# Substitutions in a minibinder against a DUF4440 protein

The target is a DUF4440 domain-containing protein from Bacillaceae.

Target sequence: MRGENMRIDEIKTQIFHLEKELLTPQLREDSLKLNSILATDFFEFGSSGTIWSKKDAVEGGLSLREMTLSDFDIHPLAKDVMLATYRVHDKTRNQQTLRSSIWRKNEDQWQLFFHQGTLAKS

Starting binder: NLLAGSTPEELKLVPKYMGKMIELMKKMSPKDVVKQFRHFEKIKEQHPGATFAKLLEMGLIDDPI

This is the structural model for those sequences.
Amino acid sequence: MRGENMRIDEIKTQIFHLEKELLTPQLREDSLKLNSILATDFFEFGSSGTIWSKKDAVEGGLSLREMTLSDFDIHPLAKDVMLATYRVHDKTRNQQTLRSSIWRKNEDQWQLFFHQGTLAKS
Amino acid sequence: NLLAGSTPEELKLVPKYMGKMIELMKKMSPKDVVKQFRHFEKIKEQHPGATFAKLLEMGLIDDPI
């Protein structure tokens, strides 16, 4: 079992690292790394109601913002499918958002399939 | 003025957002395009003089991730 499947705590650590990387300027400016991390069929429900595609996220990179991540957790939905939930404090926009992401494991690589942000009250 | 007071980074987002809106409207029915314009008109009336940066801060528009 351990040699064929990762433990949930190891998966949590791996996905947490990926989520943190997505907030960094280094990854946000790197369209090649973005293209590899996002699933081919990636889509997002943006916090203002716009639906964003993989093309929208990858072309020209992501905006550079000063953001911190808190309250991170994962919730297994199926084999190789994880729901990540967390909070982001965006210093650039003076915003708090609640985030959910669905990650799918494809041939030993976790890829981001779905992302949604919701403006938080506090 | 929508662009007034925007940082260079925020100004880079304007063409991306406008391009996205054009792309979406090309796929909409004429009725839905009118509805979208009415939505933007309402935002302008409620927030006169709001810059692109302010609209982002207020969460009235967004960008990916």
């Amino acid at each position: 079992m351990r040699g064929e499947n990762m433990r949930i705590d190891e998966i949590k650590t791996q996905i947490f690292h990926l989520e943190k990387e997505l907030l960094t300027p280094q990854l946000r400016e790197d369209s090649l790394k973005l293209n590899s991390i996002l699933a081919t069929d990636f889509f997002e429900f943006g916090s203002s109601g716009t639906i964003w595609s993989k093309k929208d996220a990858v072309e020209g990179g992501l905006s550079l913002r000063e953001m911190t991540l808190s309250d991170f957790d994962i919730h297994p939905l199926a084999k190789d499918v994880m729901l990540a939930t967390y909070r982001v404090h965006d210093k650039t926009r003076n915003q708090q958002t609640l985030r959910s992401s669905i990650w799918r494991k494809n041939e030993d690589q976790w890829q981001l399939f779905f992302h949604q942000g919701t403006l938080a009250k506090s | 003025n929508l662009l007034a007071g925007s940082t260079p980074e925020e100004l880079k987002l304007v063409p991306k957002y406008m391009g996205k809106m054009i792309e979406l409207m090309k796929k909409m029915s004429p009725k839905d395009v009118v509805k979208q314009f009415r939505h933007f008109e309402k935002i302008k009336e409620q927030h006169p003089g709001a810059t692109f940066a302010k609209l982002l801060e207020m969460g009235l528009i967004d960008d990916p991730i």

All structures and binding outcomes here were computed, and none was measured experimentally.

## 1. K16R

The starting binder was the first template, the design to beat. Its K16 hydrogen-bonded to the target backbone at D56, E59 and G61. K16R left predicted binding about the same. Arginine kept the bonds to D56 and G61 and rested against target G60, suggesting that either long, basic side chain could serve.

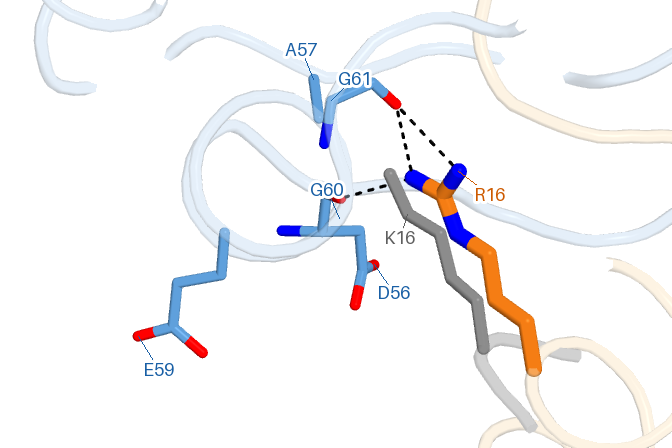
K16R near target D56, A57 and E59–G61, with the old side chain gray, the new one orange and target residues blue. Each close-up shows one of several predicted models, with close polar atoms joined by dashes; the text follows the consensus of the predictions, so the two can differ.

## 2. H39F, K44A, D63E

Binder H39 and K44 had no stable target contacts, while D63 hydrogen-bonded to target S63 and formed salt bridges with R65 and R93. Together, these substitutions made little difference to predicted binding. F39 and A44 stayed off the interface, and E63 preserved the aspartate's interactions.

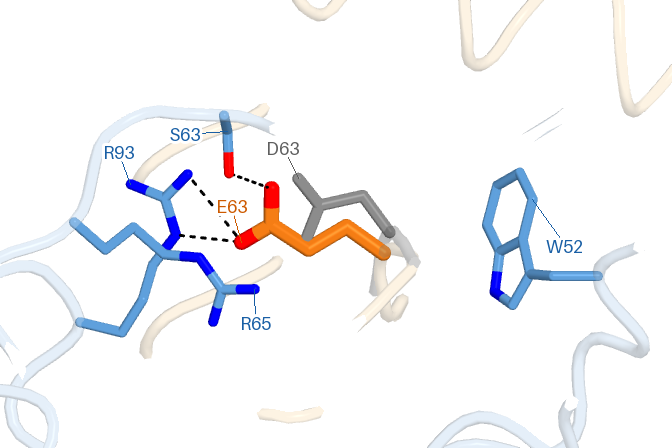
D63E beside target W52, S63, R65 and R93.

## 3. S6Q, H39F, D63E

This mutant again replaced binder H39 and the salt-bridging D63, now alongside S6, a loop residue without lasting target contact. It was predicted to weaken binding sharply, and no reliable pose emerged. S6Q is a suspect, but it was not tested alone, K44A was absent this time, and the contacts offer no explanation.

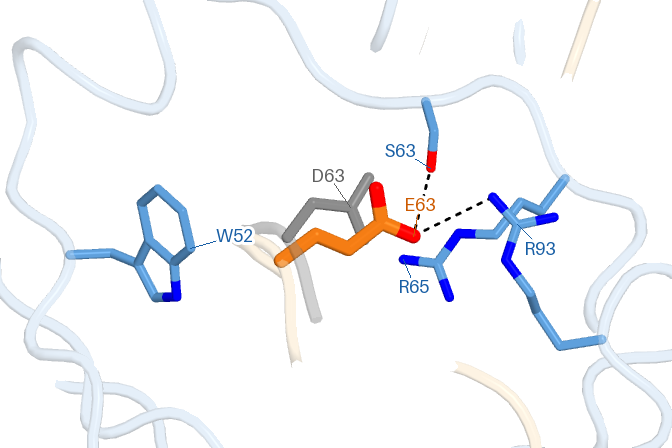
D63E with target W52, S63, R65 and R93.

## 4. E9L, L56P, D63P

Binder E9 lay against target L64, L56 touched R93 and made a backbone hydrogen bond to Q95, and D63 paired with the target arginines. Predicted binding fell steeply, leaving the pose uncertain. Proline could have disrupted helix 3 at position 56 or restricted the tail at 63, but the effects cannot be separated.

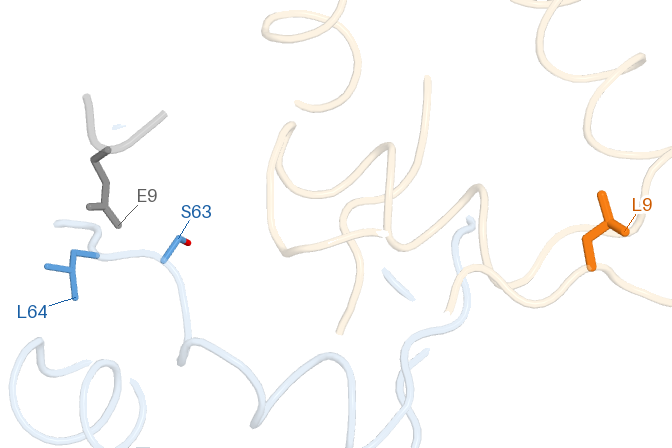
E9L, laid onto the earlier design's pose, near target S63 and L64.

## 5. K44A, G59S, D63E

Binder K44 was off the interface, G59 only grazed target S48, Q95 and L119, and D63 engaged S63, R65 and R93. This combination was predicted to strengthen binding and became the template.

The pose shifted. The S59 backbone hydrogen-bonded to target R93, E63 kept the salt bridges, and A44 remained uninvolved. Binder E9 and L13 lost their contacts, while L24 reached target T92 and R93, and binder D32 bonded to the target's L64 backbone. The new seating may explain the gain, though no single substitution can be credited.

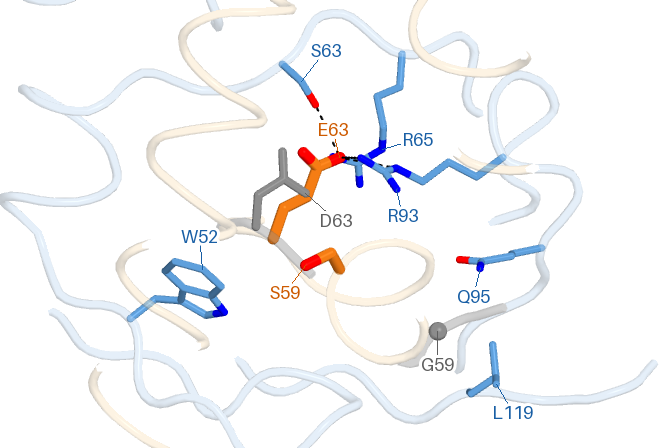
D63E and G59S among target W52, S63, R65, R93, Q95 and L119.

## 6. H39F

In the shifted pose, binder H39, on helix 2, touched target W52 and hydrogen-bonded to the G61 backbone. H39F alone was predicted to strengthen binding further, and this mutant took over as the template. Phenylalanine gave up the hydrogen bond but stayed against W52, and binder K27 gained a bond to the target's T92 backbone. A nonpolar ring probably suited the tryptophan better than polar histidine did.

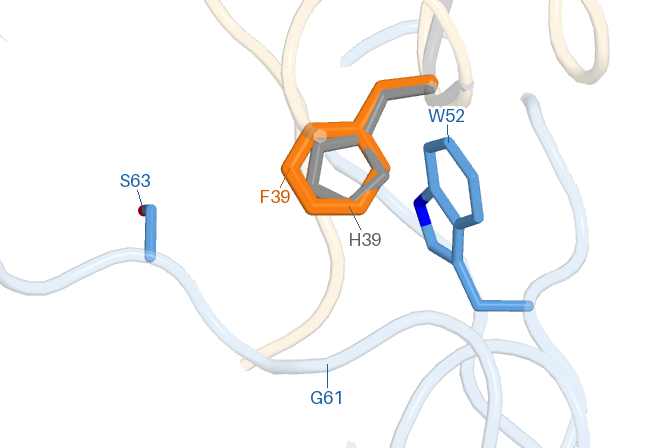
H39F beside target W52, G61 and S63.

## 7. K42N, L60M, I65V

Binder K42 lay against target W52 and formed a salt bridge with D56, while the L60 backbone bonded to R93. The binder's terminal I65 nestled against target F42 and L62, its backbone bonding to E44, R65 and R99. The model predicted much weaker binding for this mutant. M60 added a backbone bond to target Q95, but N42 lost the salt bridge and V65 lost target F42 and R99. Either loss could have mattered.

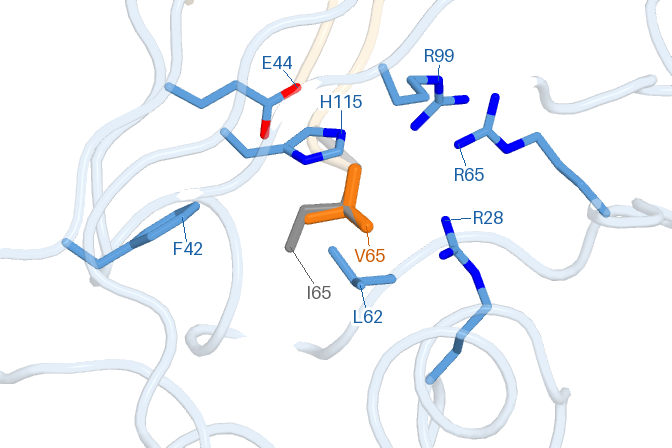
I65V among target R28, F42, E44, L62, R65, R99 and H115.

## 8. K42Y

Here only binder K42, the partner of target W52 and D56, was replaced. Tyrosine was predicted to weaken binding greatly and gave no dependable pose. Lysine offers a flexible hydrocarbon stem for the tryptophan and a positive tip for the aspartate, a pairing that a bulky, neutral ring probably could not reproduce.

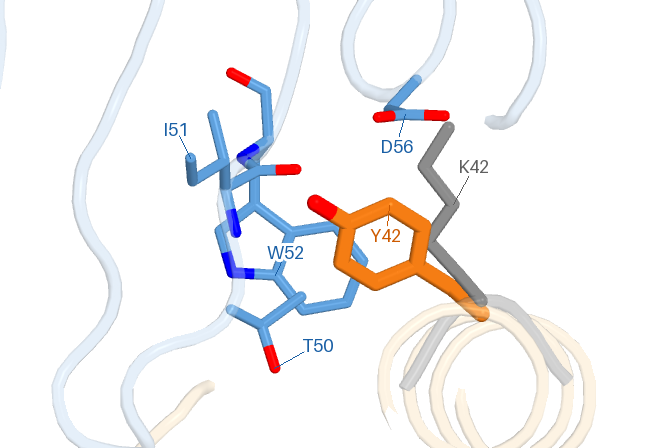
K42Y, overlaid on the earlier design's pose, near target T50, I51, W52 and D56.

## 9. D32E, K42S, I61Q

Binder D32 touched target S63 and bonded to the L64 backbone, K42 paired with D56, and I61 rested on S47, S48 and L119. A large drop in predicted binding followed. E32 lost its hydrogen bond, S42 lost the salt bridge, and Q61 exchanged its packing for a backbone bond to target S47. The cost may have been shared, although the missing salt bridge echoed mutant 7.

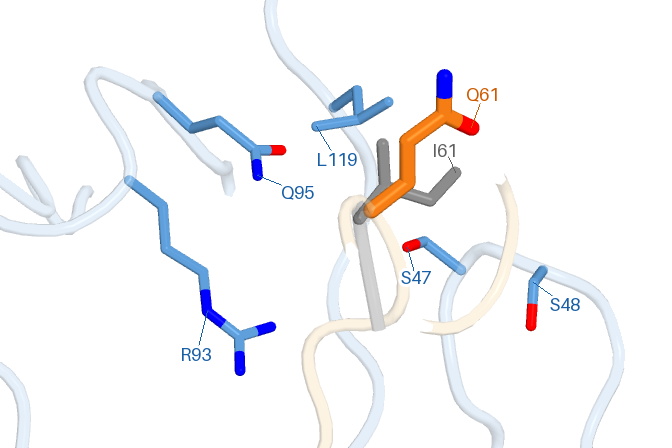
I61Q near target S47, S48, R93, Q95 and L119.

## 10. D62H

Binder D62 sat against target G46, S47, S48 and W52, hydrogen-bonding to the serines and the tryptophan, despite the nearby negative charge of target E44. Histidine was predicted to weaken binding severely, and the binder could not be placed with confidence. A small carboxylate apparently fitted this cluster of hydrogen-bond donors in a way the larger ring could not.

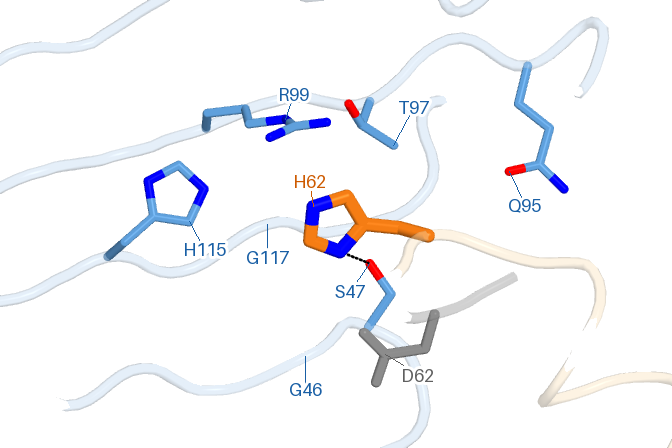
D62H with target G46, S47, Q95, T97, R99, H115 and G117.

## 11. E63S

Binder E63 hydrogen-bonded to target S63 and formed salt bridges with R65 and R93. With serine in its place, predicted binding was essentially unchanged, so the template stayed. The new side chain hydrogen-bonded to those same target residues, suggesting that a neutral polar group could stand in for the charge.

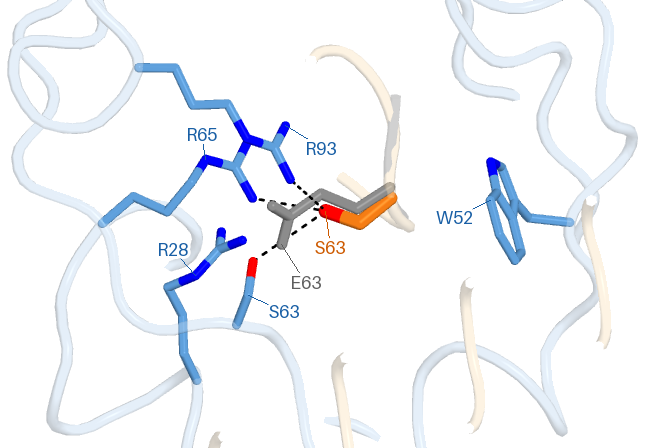
E63S near target R28, W52, S63, R65 and R93.

## 12. E63D

This substitution restored the original aspartate in place of binder E63, which lay along target R65 and R93. It was predicted neither to strengthen nor to weaken binding appreciably. D63 lost that packing but kept the salt bridges and the bond to target S63, so glutamate's extra length seemed to matter little.

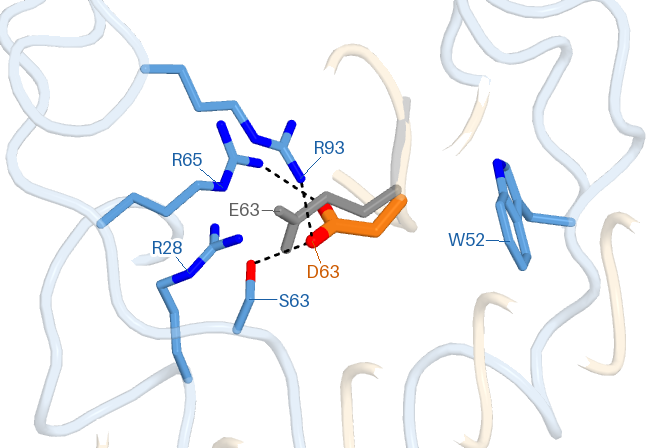
E63D near target R28, W52, S63, R65 and R93.

## 13. K35G, I61S, P64M

Binder K35 lay against target G61 and L62 and bonded to the L62 backbone. Binder I61 covered target S47, S48 and L119, and P64 touched W52 and A57. The mutant was predicted to weaken binding. G35 merely brushed target G60, and S61 kept only L119 from its old packing, while gaining backbone bonds to R93 and Q95. M64 reached additional target residues, including D56 and L62. Those gains apparently did not offset the losses, which included binder L24's contacts.

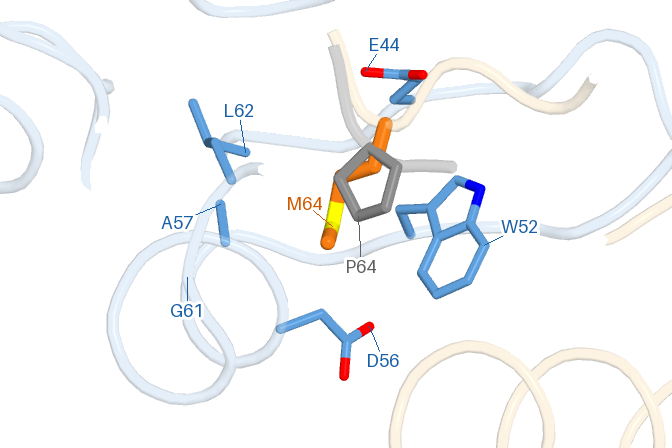
P64M among target E44, W52, D56, A57, G61 and L62.

## 14. Q36E, I61S, I65F

Binder Q36 hydrogen-bonded to target R93, I61 rested by S47, S48 and L119, and I65 lay against F42 and L62. Predicted binding was far weaker, with no trustworthy pose. Phenylalanine may have been too bulky for the terminal site, but the other substitutions could also have been responsible.

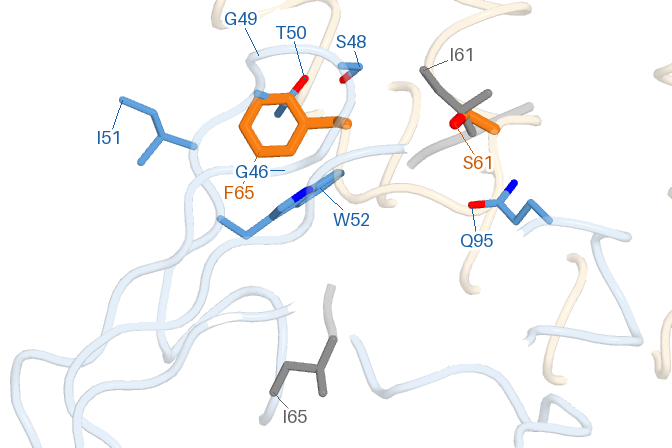
I65F and I61S, laid onto the earlier design's pose, with target G46, S48–W52 and Q95.

## 15. F39V

Binder F39 sat against target W52. Replacing it with valine was predicted to weaken binding. V39 still touched the tryptophan, while binder I61 lost contact with target S47. Since both histidine and valine fell short of phenylalanine in this pose, the site seemed to favor a surface both broad and nonpolar.

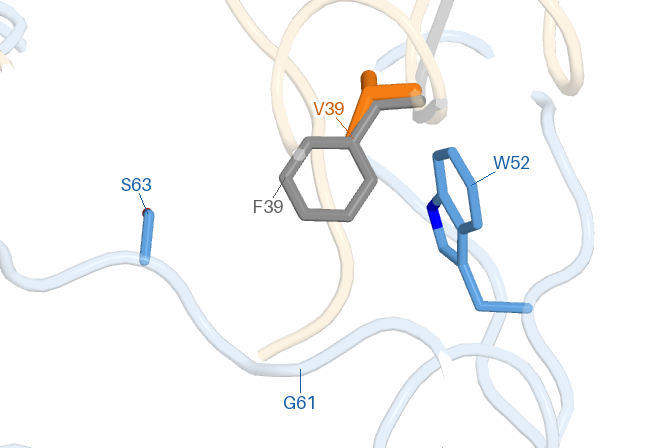
F39V beside target W52, G61 and S63.

## 16. D32R, D62E, E63Q

These substitutions replaced binder acids: D32 by target S63 and L64, D62 by S47, S48 and W52, and E63 by R65 and R93. They were predicted to weaken binding drastically, and no convincing pose was found. Lengthening D62 might have disturbed its close hydrogen bonds, though the charge changes at 32 and 63 cannot be excluded.

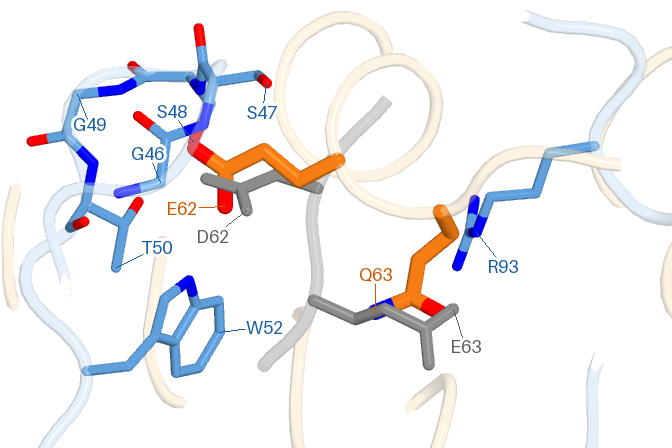
D62E and E63Q, overlaid on the earlier design's pose, with target G46–T50, W52 and R93.

## 17. I65Q

Binder I65 set its side chain against target F42 and L62 and its backbone against E44, R65 and R99. Glutamine alone brought a large loss in predicted binding. Q65 touched target F42 and H115 but left L62, and its backbone bonded to R28 and E44, losing R65 and R99. A polar amide probably fitted this hydrophobic patch poorly, unsettling the end of the chain.

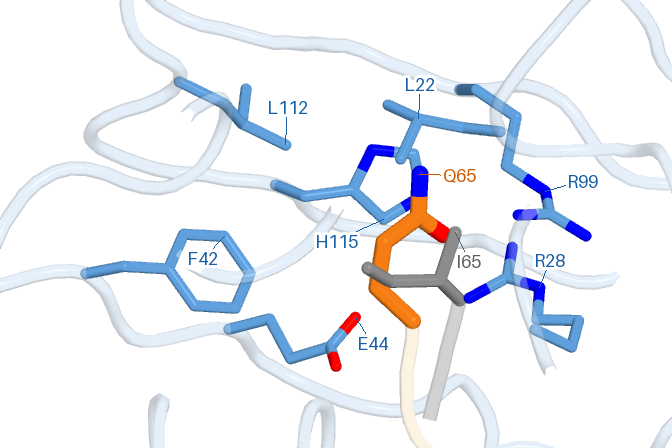
I65Q among target L22, R28, F42, E44, R99, L112 and H115.

## 18. L24F, D32M, E63K

Binder L24 touched target T92 and R93, D32 bonded to the L64 backbone, and E63 paired with R65 and R93. The combination was predicted to weaken binding substantially. F24 retained only target T92, and M32 lost the hydrogen bond. K63 found a salt bridge with target D90 but brought positive charge near the arginines. Repulsion plausibly contributed, although this mutant did not isolate it.

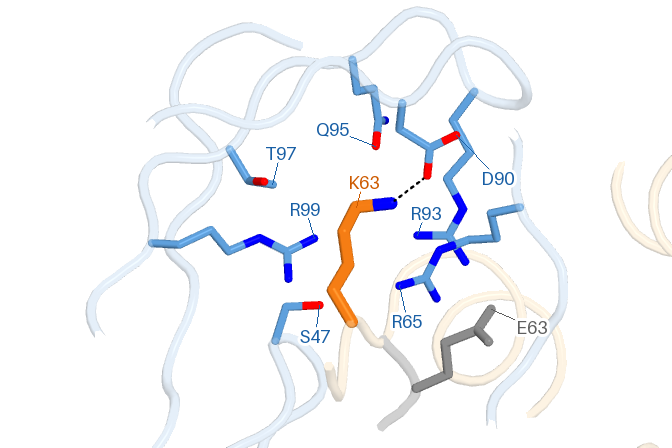
E63K among target S47, R65, D90, R93, Q95, T97 and R99.

## 19. E63R

This mutant changed only binder E63, the partner of target S63, R65 and R93. Arginine was predicted to weaken binding. R63 still touched target R65, but lost the hydrogen bond and salt bridges and sat near the like charges of R65, R93 and R99. Given that serine and aspartate were tolerated, repulsion is a likelier cause than the missing salt bridges.

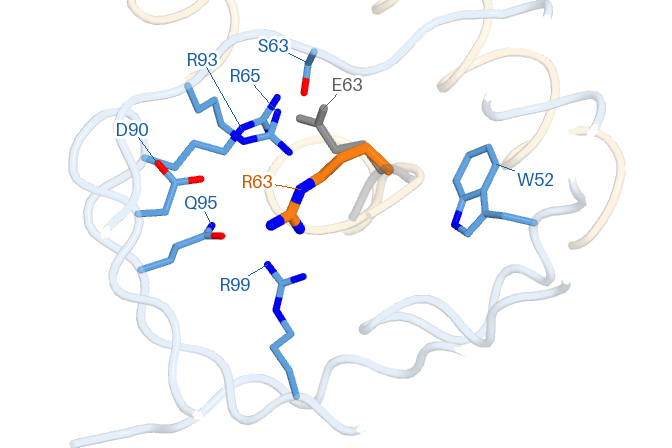
E63R with target W52, S63, R65, D90, R93, Q95 and R99.

## The final design and what the target favors

The best design was mutant 6, carrying H39F, K44A, G59S and D63E. It had a confidently modelled interface and was predicted to bind much more strongly than the starting binder.

Final binder: NLLAGSTPEELKLVPKYMGKMIELMKKMSPKDVVKQFRFFEKIAEQHPGATFAKLLEMSLIDEPI

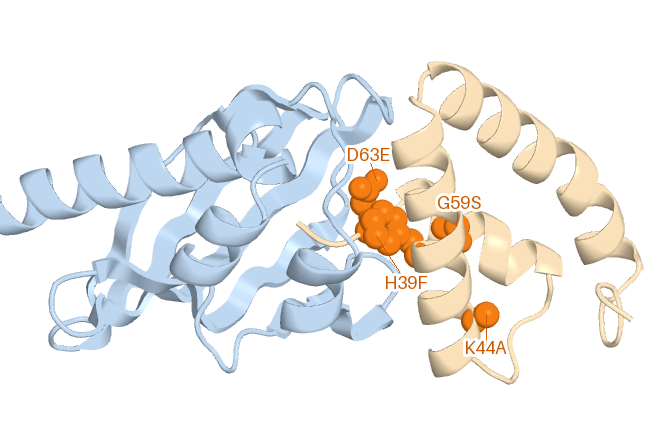
The final complex, with the target pale blue, the binder pale orange and side chains that differ from the start as orange spheres.

The predictions favor an interface carried by the binder's helix 2 and C-terminal tail. On helix 2, they favor a broad, nonpolar ring at 39 against target W52, and lysine at 42 to span target W52 and D56. In the tail, they favor aspartate at 62 for target S47, S48 and W52, an acidic or small polar residue at 63 beside target R65 and R93, and isoleucine at 65 against target F42 and L62.

Binder L24, D32, K35, I61 and P64 also made contacts, but were changed only in combinations, so their individual importance is uncertain. The same holds for the contributions of A44 and S59. The predictions argue most directly against shrinking binder F39 to valine, placing bulky rings at 42 or 62, putting positive charge at 63, or ending the chain with a polar side chain such as glutamine.